# Varying an antibody against a sigma 54 modulation protein

The target is the sigma 54 modulation protein / S30EA ribosomal protein from Planctomycetota.

Target sequence: MQIQVTARHGHLSDETHDRVKSKVEKLLRHFDRIMSMEVVVDLQDANKPKVDLLVSAEHKHDFVAHEQTHNLMTSVEACVHKVDQQIRKYKERVIENHRDPEVKRQAAEPVVDEVDVDVDDE

Starting antibody Fv: VH: QVQLVQSGAEVKKPGSSVKVSCKASGGTSRNNVVSWVRQAPGQGLEYLGEVYVFLGSPNYNKKFKGRVTITADKSTSTAYMELSSLRSEDTAVYYCAREDLGDDGSDFGFAYWGQGTMVTVSS VL: DVVMTQSPLSLPVTLGQPASISCRSSQSLLDYDGYNYLNWFQQRPGQSPRRLIYKASNRASGVPDRFSGSGSGTDFTLKISRVEAEDVGVYYCMQSVDVPLTFGQGTKLEIK

Predicted starting complex, target first:
């Protein structure tokens, strides 16, 4: 598996599906350890679609975002931004651990469900 | 430095297909994007699509959806673009361009270009 | 699709004089990370394009400092402080915020 865009309680046109996919893939420009990405668009309220973004990285690091607005692409972009911020924090933690191993920090208080492991291979 | 070497010029009949290769040598970031751009004689540049090489995930310009296939072979550091159902207006130089995605993004935005592959479609 | 509009399309310049090329986009190129994803390329006669500027204002490695980029949002400018004979060619802007990636029409720079 690599990248999935799934609609629930509705349907996405091929064009919309492709736009969502391409926006989410831009995260690869910031983090090369991403293994998979999943986007779920819930259209139960077609006027206010709900977007869930799950990005899975090596060593079981997950980054999760949720957003619901009146505009699908605005919600997708907000999720991408939230995950980008989580990735930046993760990368800063990895850098600090390599510079000073004895001042080791566990994962910062993430917004998301933690299955947290130390970044010990770097 | 990354160098991109493309396959040689091709002459094709209308209705046929062409597959152009783009082989990278040098810096081989795991996370890279290879894009395909064409230029008809005397004209500007037109994007065809791209592939995120690590995931094998392509994105296409909808103008070419159904006719273009972009793939990558990580083991040979080679990307491919195949254009089917060729027409005379597909006569162009086809370029590959590459981004190596680094921490600071300095390779962002088509940092490396191939030499180009002339594809001539004659009826 | 994001429409990119360059002006002028033809730019005759006297050697040693400055040159300026405008690029406008139909939507903002500012992404959530705070960067404007606008690129400038030079294509000399008979050659592949070469990147000059990325992220609106960052000069690519090996590009002379007489080239500079500026602007944000929807309005961008490439400047050459003193045009040299080797600067002859076609200059393209390109947005990389949204797929499909799109180019301006090109600006042909010539020595008059």
């Amino acid at each position: 598996m690599q990248i999935q865009v799934t609609a629930r309680h509705g349907h996405l046109s091929d064009e919309t599906h492709d736009r969502v996919k391409s926006k989410v893939e831009k995260l690869l420009r910031h983090f090369d350890r991403i293994m998979s990405m999943e986007v779920v668009v819930d259209l139960q309220d077609a006027n206010k679609p709900k977007v869930d973004l799950l990005v899975s990285a090596e060593h079981k690091h997950d980054f999760v975002a949720h957003e619901q607005t009146h505009n699908l692409m605005t919600s997708v972009e907000a999720c991408v931004h939230k995950v980008d911020q989580q990735i930046r924090k993760y990368k800063e933690r990895v850098i600090e651990n390599h510079r000073d191993p004895e001042v080791k920090r566990q994962a910062a208080e993430p917004v998301v469900d933690e299955v947290d492991v130390d970044v010990d291979d770097e | 430095q990354v160098q991109l070497v493309q396959s040689g010029a091709e002459v094709k009949k209308p209705g046929s297909s062409v597959k152009v290769s783009c082989k990278a040598s040098g810096g081989t970031s795991r996370n890279n994007v290879v894009s395909w751009v064409r230029q008809a004689p005397g004209q500007g540049l037109e994007y065809l699509g791209e592939v995120y090489v690590f995931l094998g995930s392509p994105n296409y310009n909808k103008k070419f959806k159904g006719r273009v296939t972009i793939t990558a072979d990580k083991s040979t550091s080679t990307a491919y673009m195949e254009l089917s159902s060729l027409r005379s207006e597909d006569t162009a130089v086809y370029y590959c361009a590459r981004e190596d995605l680094g921490d600071d993004g300095s390779d962002f935005g088509f940092a490396y270009w191939g030499q180009g592959t002339m594809v001539t479609v004659s009826s | 699709d994001v429409v990119m509009t360059q002006s002028p399309l033809s730019l005759p310049v006297t050697l040693g004089q400055p040159a300026s090329i405008s690029c406008r986009s139909s939507q903002s190129l500012l992404d959530y990370d705070g960067y404007n994803y606008l690129n400038w390329f030079q294509q000399r006669p008979g050659q592949s394009p070469r990147r000059l500027i990325y992220k609106a204002s960052n000069r690519a490695s090996g590009v002379p400092d007489r080239f500079s980029g500026s602007g944000s949002g929807t309005d961008f400018t490439l400047k050459i402080s003193r045009v040299e004979a080797e600067d002859v060619g076609v200059y393209y802007c390109m947005q990389s915020v949204d797929v499909p990636l799109t180019f301006g029409q090109g600006t042909k720079l010539e020595i008059k």

All structures and binding effects described here are computational predictions, and none comes from an experiment.

## Step 1: Light-chain Asp31 to Glu

Light-chain Asp31, numbered sequentially along its chain like every residue here, sits in CDR-L1. Glu keeps its negative charge and extends its reach. The starting design has no reliably modelled position on the target, so the contacts of Asp31 are unknown.

The variant scores below the starting design and is dropped. Its placement is also uncertain, leaving no contacts to explain the result.

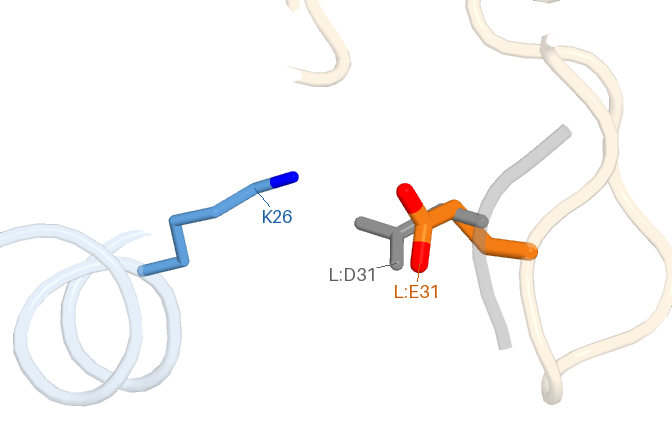
Light-chain Asp31 to Glu, with the old side chain in gray, the new one in orange and target Lys26 in blue. In every panel, a dashed line is a polar contact in that particular model; the discussion ignores those that don't recur across predictions.

## Step 2: Heavy-chain Arg30 to Glu

This replacement turns a positive charge in CDR-H1 negative. No target partners can be assigned to heavy-chain Arg30 in the starting design.

The charge reversal underperforms in silico, so Arg stays. The position may prefer a positive side chain, but there is no dependable complex to show why.

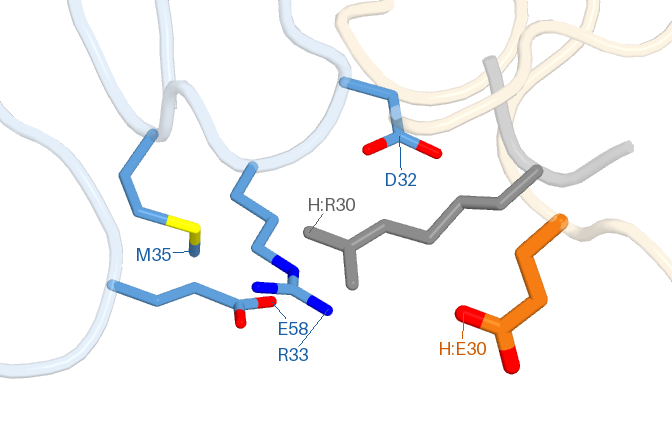
Heavy-chain Arg30 to Glu, with target Asp32, Arg33, Met35 and Glu58.

## Step 3: Light-chain Tyr32 to His

In CDR-L1, light-chain Tyr32, whose contacts are likewise unknown, gives way to the smaller, more polar ring of His.

His scores below Tyr and is set aside. Losing aromatic surface could matter, though the antibody's position remains too uncertain to tell.

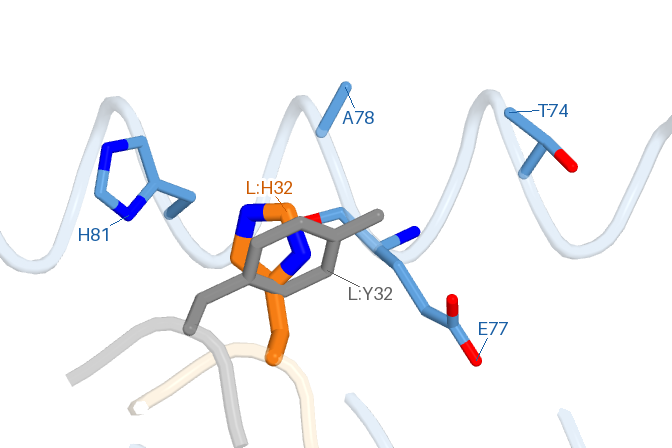
Light-chain Tyr32 to His, with target Thr74, Glu77, Ala78 and His81.

## Step 4: Heavy-chain Asn59 to Trp

Heavy-chain Asn59 is a small CDR-H2 amide with no established partners. Trp puts a bulky double ring in its place.

The starting design outperforms this variant in silico and remains the best design so far. Neither settles convincingly on the target, so the cause is unresolved.

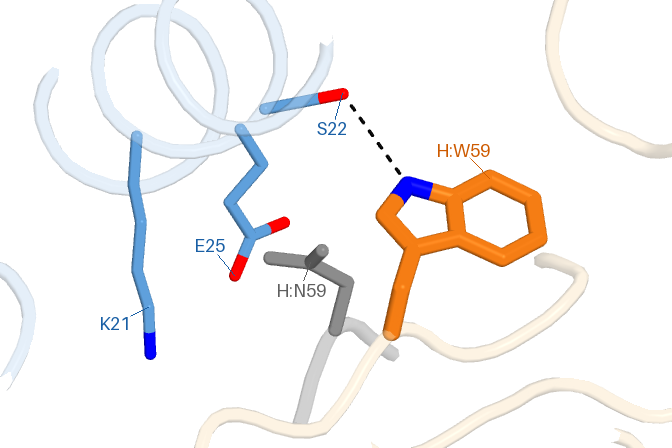
Heavy-chain Asn59 to Trp, with target Lys21, Ser22 and Glu25.

## Step 5: Heavy-chain Tyr52 to Trp

Also in CDR-H2, heavy-chain Tyr52 to Trp enlarges the ring and removes the hydroxyl. What the Tyr touches is unclear at this stage.

Trp scores below the starting design and is not kept. The variant yields no trustworthy contacts to interpret.

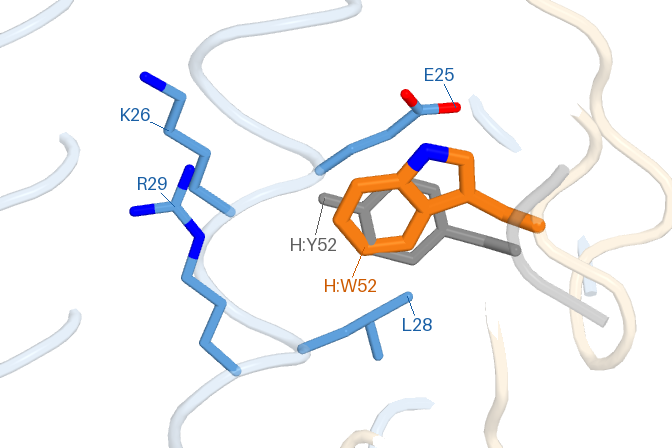
Heavy-chain Tyr52 to Trp, with target Glu25, Lys26, Leu28 and Arg29.

## Step 6: Heavy-chain Leu55 to Tyr

Heavy-chain Leu55 is a branched, nonpolar CDR-H2 residue with undefined contacts. Tyr substitutes a flat ring tipped with a hydroxyl.

This variant scores far above the starting design and becomes the best design so far. The complex is now modelled with confidence: heavy-chain Tyr55 rests against target Met1 and Leu28 and hydrogen-bonds to the backbone of target Ile34. Tyr probably suits this spot because it can cover nonpolar side chains while its hydroxyl reaches a polar backbone group.

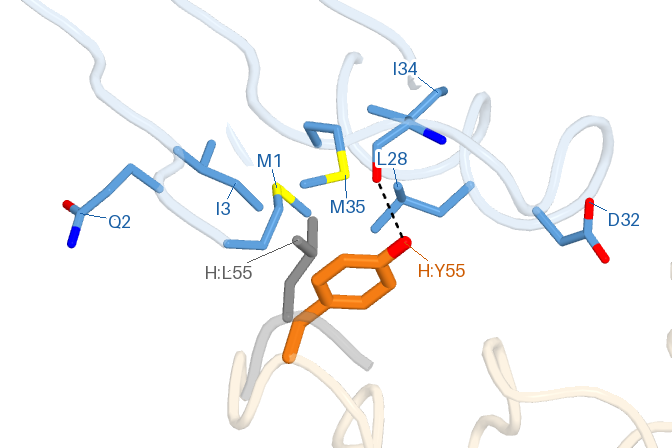
Heavy-chain Leu55 to Tyr, with target residues including Met1, Leu28 and Ile34.

## Step 7: Heavy-chain Asp104 to Arg

Heavy-chain Asp104, in CDR-H3, only grazes target Lys91. Arg reverses its charge and lengthens the side chain.

The replacement outperforms the best design so far in silico and is carried forward with heavy-chain Tyr55. Arg itself just brushes target His30. Elsewhere, light-chain Asp98 gains a salt bridge to target Arg19, and heavy-chain Leu101 loses contact with target Arg29. The local contacts explain little, so the benefit may come from a shift in how the antibody sits.

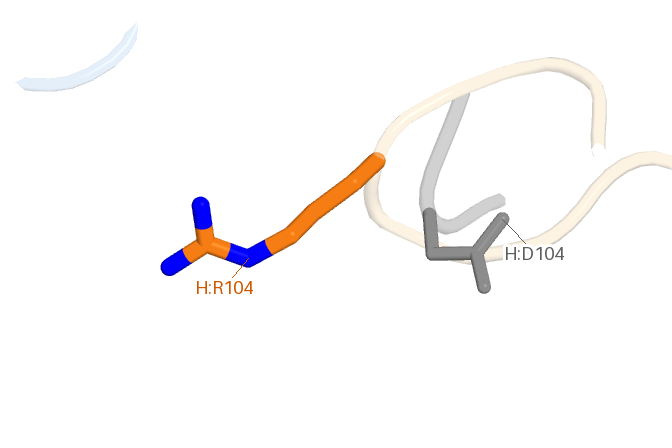
Heavy-chain Asp104 to Arg, with the old binder overlaid on the new pose and no target residue near enough to draw.

## Step 8: Heavy-chain Asn59 to His

Heavy-chain Asn59 now hydrogen-bonds to Lys21 and Glu25 on a target helix and lies against target Ser22. His exchanges its amide for a polar ring.

The result falls far below the best design so far, and Asn stays. The antibody no longer has a reliable placement. Since Trp also underperformed here, the compact amide may fit the helix in a way that rings cannot.

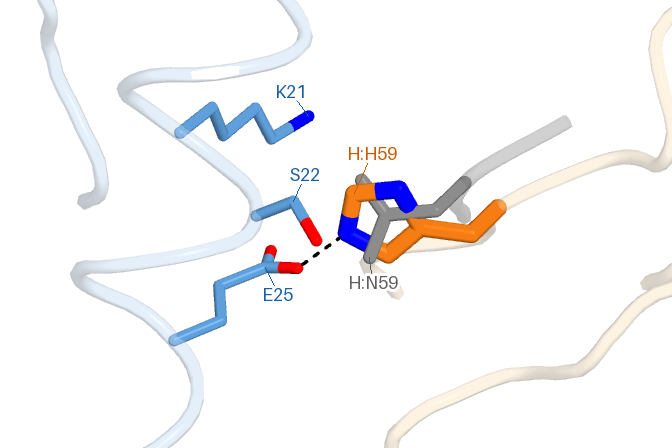
Heavy-chain Asn59 to His, with target Lys21, Ser22 and Glu25.

## Step 9: Light-chain Val99 to Leu

Light-chain Val99, in CDR-L3, also touches target Ser22. Leu is similarly nonpolar but is a carbon larger and branches farther out.

Leu underperforms in silico by a wide margin and is discarded. The modelled complex becomes uncertain, perhaps because there is little spare room beside the target helix.

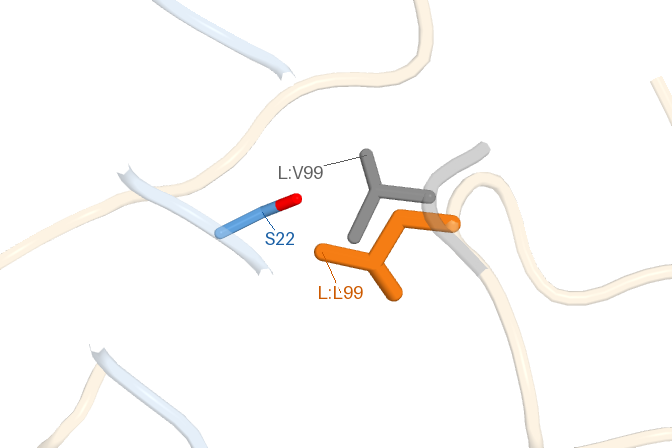
Light-chain Val99 to Leu, with target Ser22.

## Step 10: Heavy-chain Tyr52 to Trp

The replacement from step 5 returns in a design carrying heavy-chain Tyr55 and Arg104. Here heavy-chain Tyr52 nestles among target Glu25, Leu28 and Arg29, hydrogen-bonding to the Glu25 backbone and to Arg29.

Trp scores far below the best design so far, so Tyr remains. No credible binding arrangement emerges. The missing hydroxyl probably costs those hydrogen bonds, and the wider ring may crowd the helix.

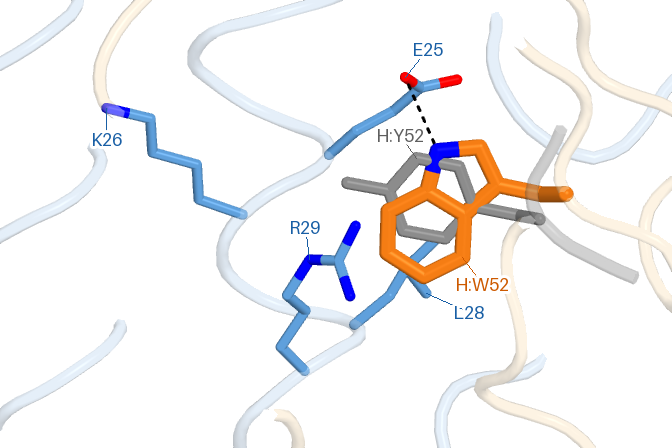
Heavy-chain Tyr52 to Trp, shown with target Glu25, Lys26, Leu28 and Arg29.

## Step 11: Heavy-chain Tyr55 to Phe

Heavy-chain Tyr55 contacts target Met1 and Leu28 and hydrogen-bonds to the target's Ile34 backbone. Phe removes only the hydroxyl.

The variant strongly underperforms in silico and is dropped. Its position on the target is no longer well defined. Because the ring is unchanged, this comparison points to the hydroxyl, and probably its backbone hydrogen bond, as central to Tyr's advantage.

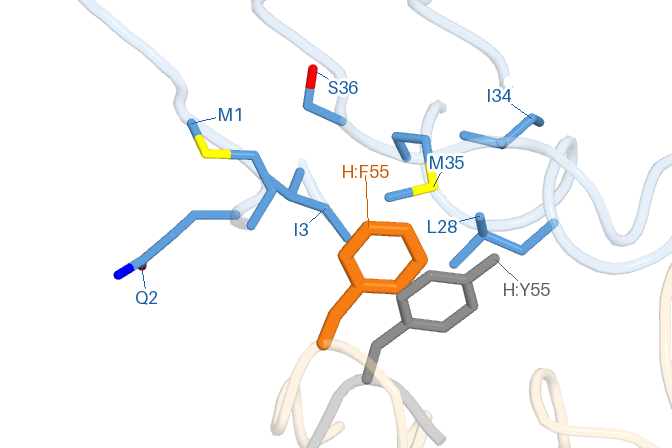
Heavy-chain Tyr55 to Phe, with target residues including Met1, Leu28 and Ile34.

## Step 12: Heavy-chain Tyr55 to Met

Met puts a flexible, sulfur-containing side chain where heavy-chain Tyr55 meets target Met1, Leu28 and Ile34.

Met scores far below Tyr, which is retained. This complex cannot be placed with confidence either. Leu, Phe and Met all offer nonpolar surface without a hydroxyl, suggesting that nonpolar contact alone is not enough here.

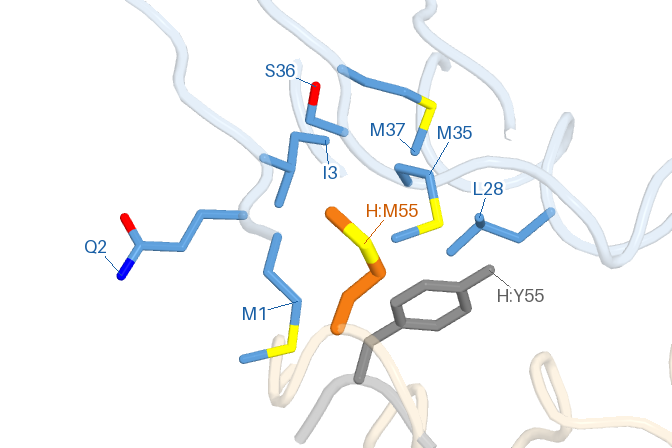
Heavy-chain Tyr55 to Met, with target residues including Met1, Ile3 and Leu28.

## Step 13: Light-chain Val99 to Lys

This replacement swaps light-chain Val99, beside target Ser22, for a long, positively charged side chain.

The best design so far greatly outperforms the variant in silico, and Val stays. Lys has no dependable contacts to inspect. With neutral Leu also far below Val, excess length is a simpler shared explanation than charge.

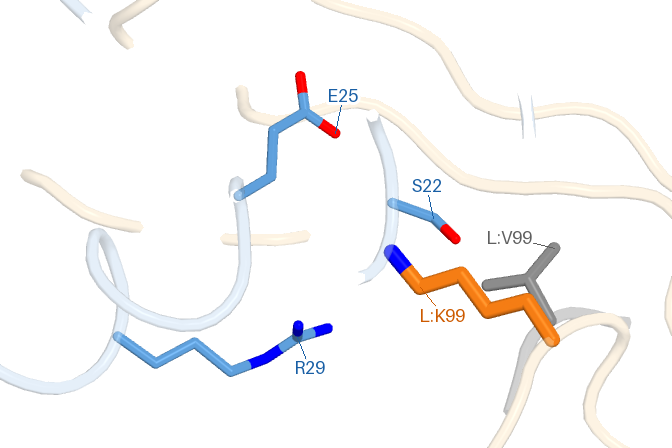
Light-chain Val99 to Lys, overlaid on the earlier design's pose, with target Ser22, Glu25 and Arg29.

## Step 14: Heavy-chain Phe108 to Arg

In CDR-H3, heavy-chain Phe108 leans on target Arg29. Arg trades the aromatic ring for a flat, positive group on a flexible stem.

The variant scores above the best design so far and takes its place. Heavy-chain Arg108 still touches target Arg29, although its charge lies near the like charges of that residue and target Lys26. Meanwhile, heavy-chain Asn31 gains contact with target Arg29, and light-chain Tyr32 meets target Lys26 and hydrogen-bonds through its own backbone to target His81. These gains may outweigh the repulsion, since the local chemistry alone does not explain the result.

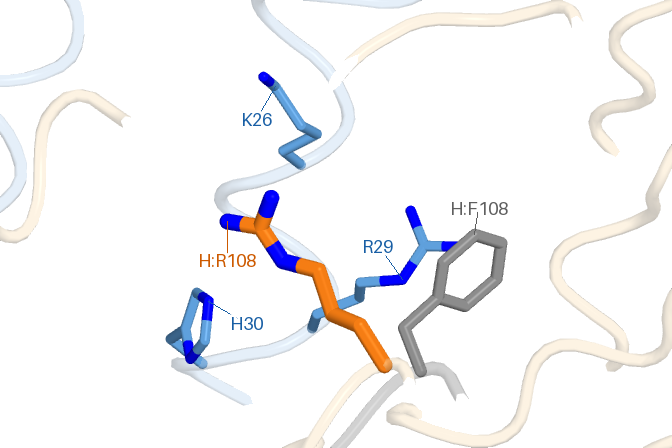
Heavy-chain Phe108 to Arg, with target Lys26, Arg29 and His30.

## Step 15: Heavy-chain Arg30 to Ser

Heavy-chain Arg30 now forms a salt bridge with target Glu58, lies against target Asp32 and hydrogen-bonds to that residue's backbone. Ser is short and neutral.

The replacement underperforms the best design so far in silico and is not kept. Ser makes no stable target contact. Heavy-chain Glu50 loses its salt bridge to target Arg29, and the backbones of heavy-chain Arg104 and Ser106 lose hydrogen bonds to target His30 and Arg29, respectively. Heavy-chain Tyr55 gains contacts with target Phe31, Asp32 and Ile34, apparently too little to compensate. Together with the Glu result, this suggests a preference for a long, positive side chain.

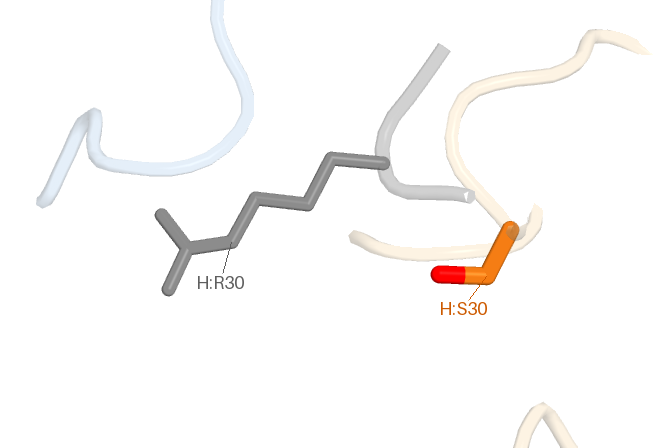
Heavy-chain Arg30 to Ser, with the old binder overlaid on the new pose and no target residue near enough to draw.

## Step 16: Heavy-chain Pro58 to Leu

Heavy-chain Pro58, in CDR-H2, hydrogen-bonds through its backbone to target Lys21. Leu removes the ring that restricts backbone rotation.

Leu scores below the best design so far, so Pro remains. The backbone bond survives, but neighboring heavy-chain Asn59 loses its hydrogen bond to target Lys21 and its contact with target Ser22. Heavy-chain Tyr55 gains a hydrogen bond to the target's Asp32 backbone, and light-chain Asp98 is no longer near the like-charged target Glu77. Pro may matter mainly by holding its neighbor in position.

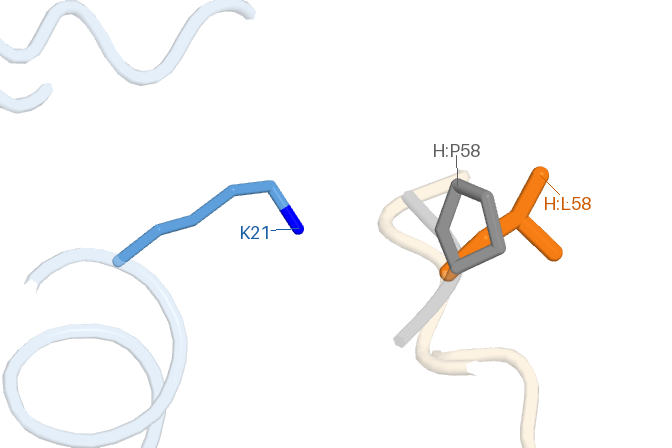
Heavy-chain Pro58 to Leu, with target Lys21.

## What this target wants from a binder

The best design overall comes from step 14 and scores far above the start. It carries three heavy-chain replacements: Leu55 to Tyr, Asp104 to Arg and Phe108 to Arg.

Final sequence: VH: QVQLVQSGAEVKKPGSSVKVSCKASGGTSRNNVVSWVRQAPGQGLEYLGEVYVFYGSPNYNKKFKGRVTITADKSTSTAYMELSSLRSEDTAVYYCAREDLGDRGSDRGFAYWGQGTMVTVSS VL: DVVMTQSPLSLPVTLGQPASISCRSSQSLLDYDGYNYLNWFQQRPGQSPRRLIYKASNRASGVPDRFSGSGSGTDFTLKISRVEAEDVGVYYCMQSVDVPLTFGQGTKLEIK

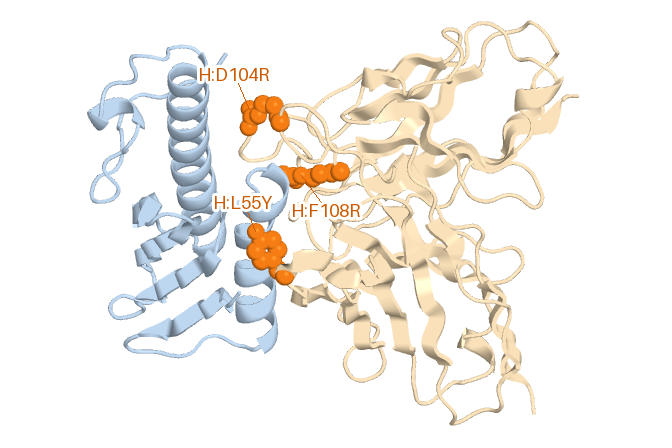
The final complex, with the target in pale blue, the binder in pale orange and side chains that differ from the start as orange spheres.

The predictions favor a close fit along the target helix from Lys21 to His30. Heavy-chain Tyr52 supplies a ring with a hydroxyl, heavy-chain Asn59 a compact amide beside the rigid Pro58, and light-chain Val99 a short nonpolar contact. Acidic residues meet the helix's positive charges: heavy-chain Glu50 and Glu99 pair with target Arg29, while light-chain Asp31 and Asp98 pair with target Lys26 and Lys23, respectively.

Around that helix, they favor heavy-chain Tyr55 reaching the target's Ile34 backbone, heavy-chain Arg30 reaching target Asp32 and Glu58, and the broad ring of light-chain Tyr32 spanning target Lys26, Val80, His81 and Asp84. Arg is also preferred at heavy-chain positions 104 and 108, possibly for indirect reasons.

The largest predicted penalties come from removing the hydroxyl at heavy-chain position 55 or putting larger side chains at heavy-chain positions 52 and 59 or light-chain position 99. Even conservative replacements at those sites can sharply reduce predicted binding.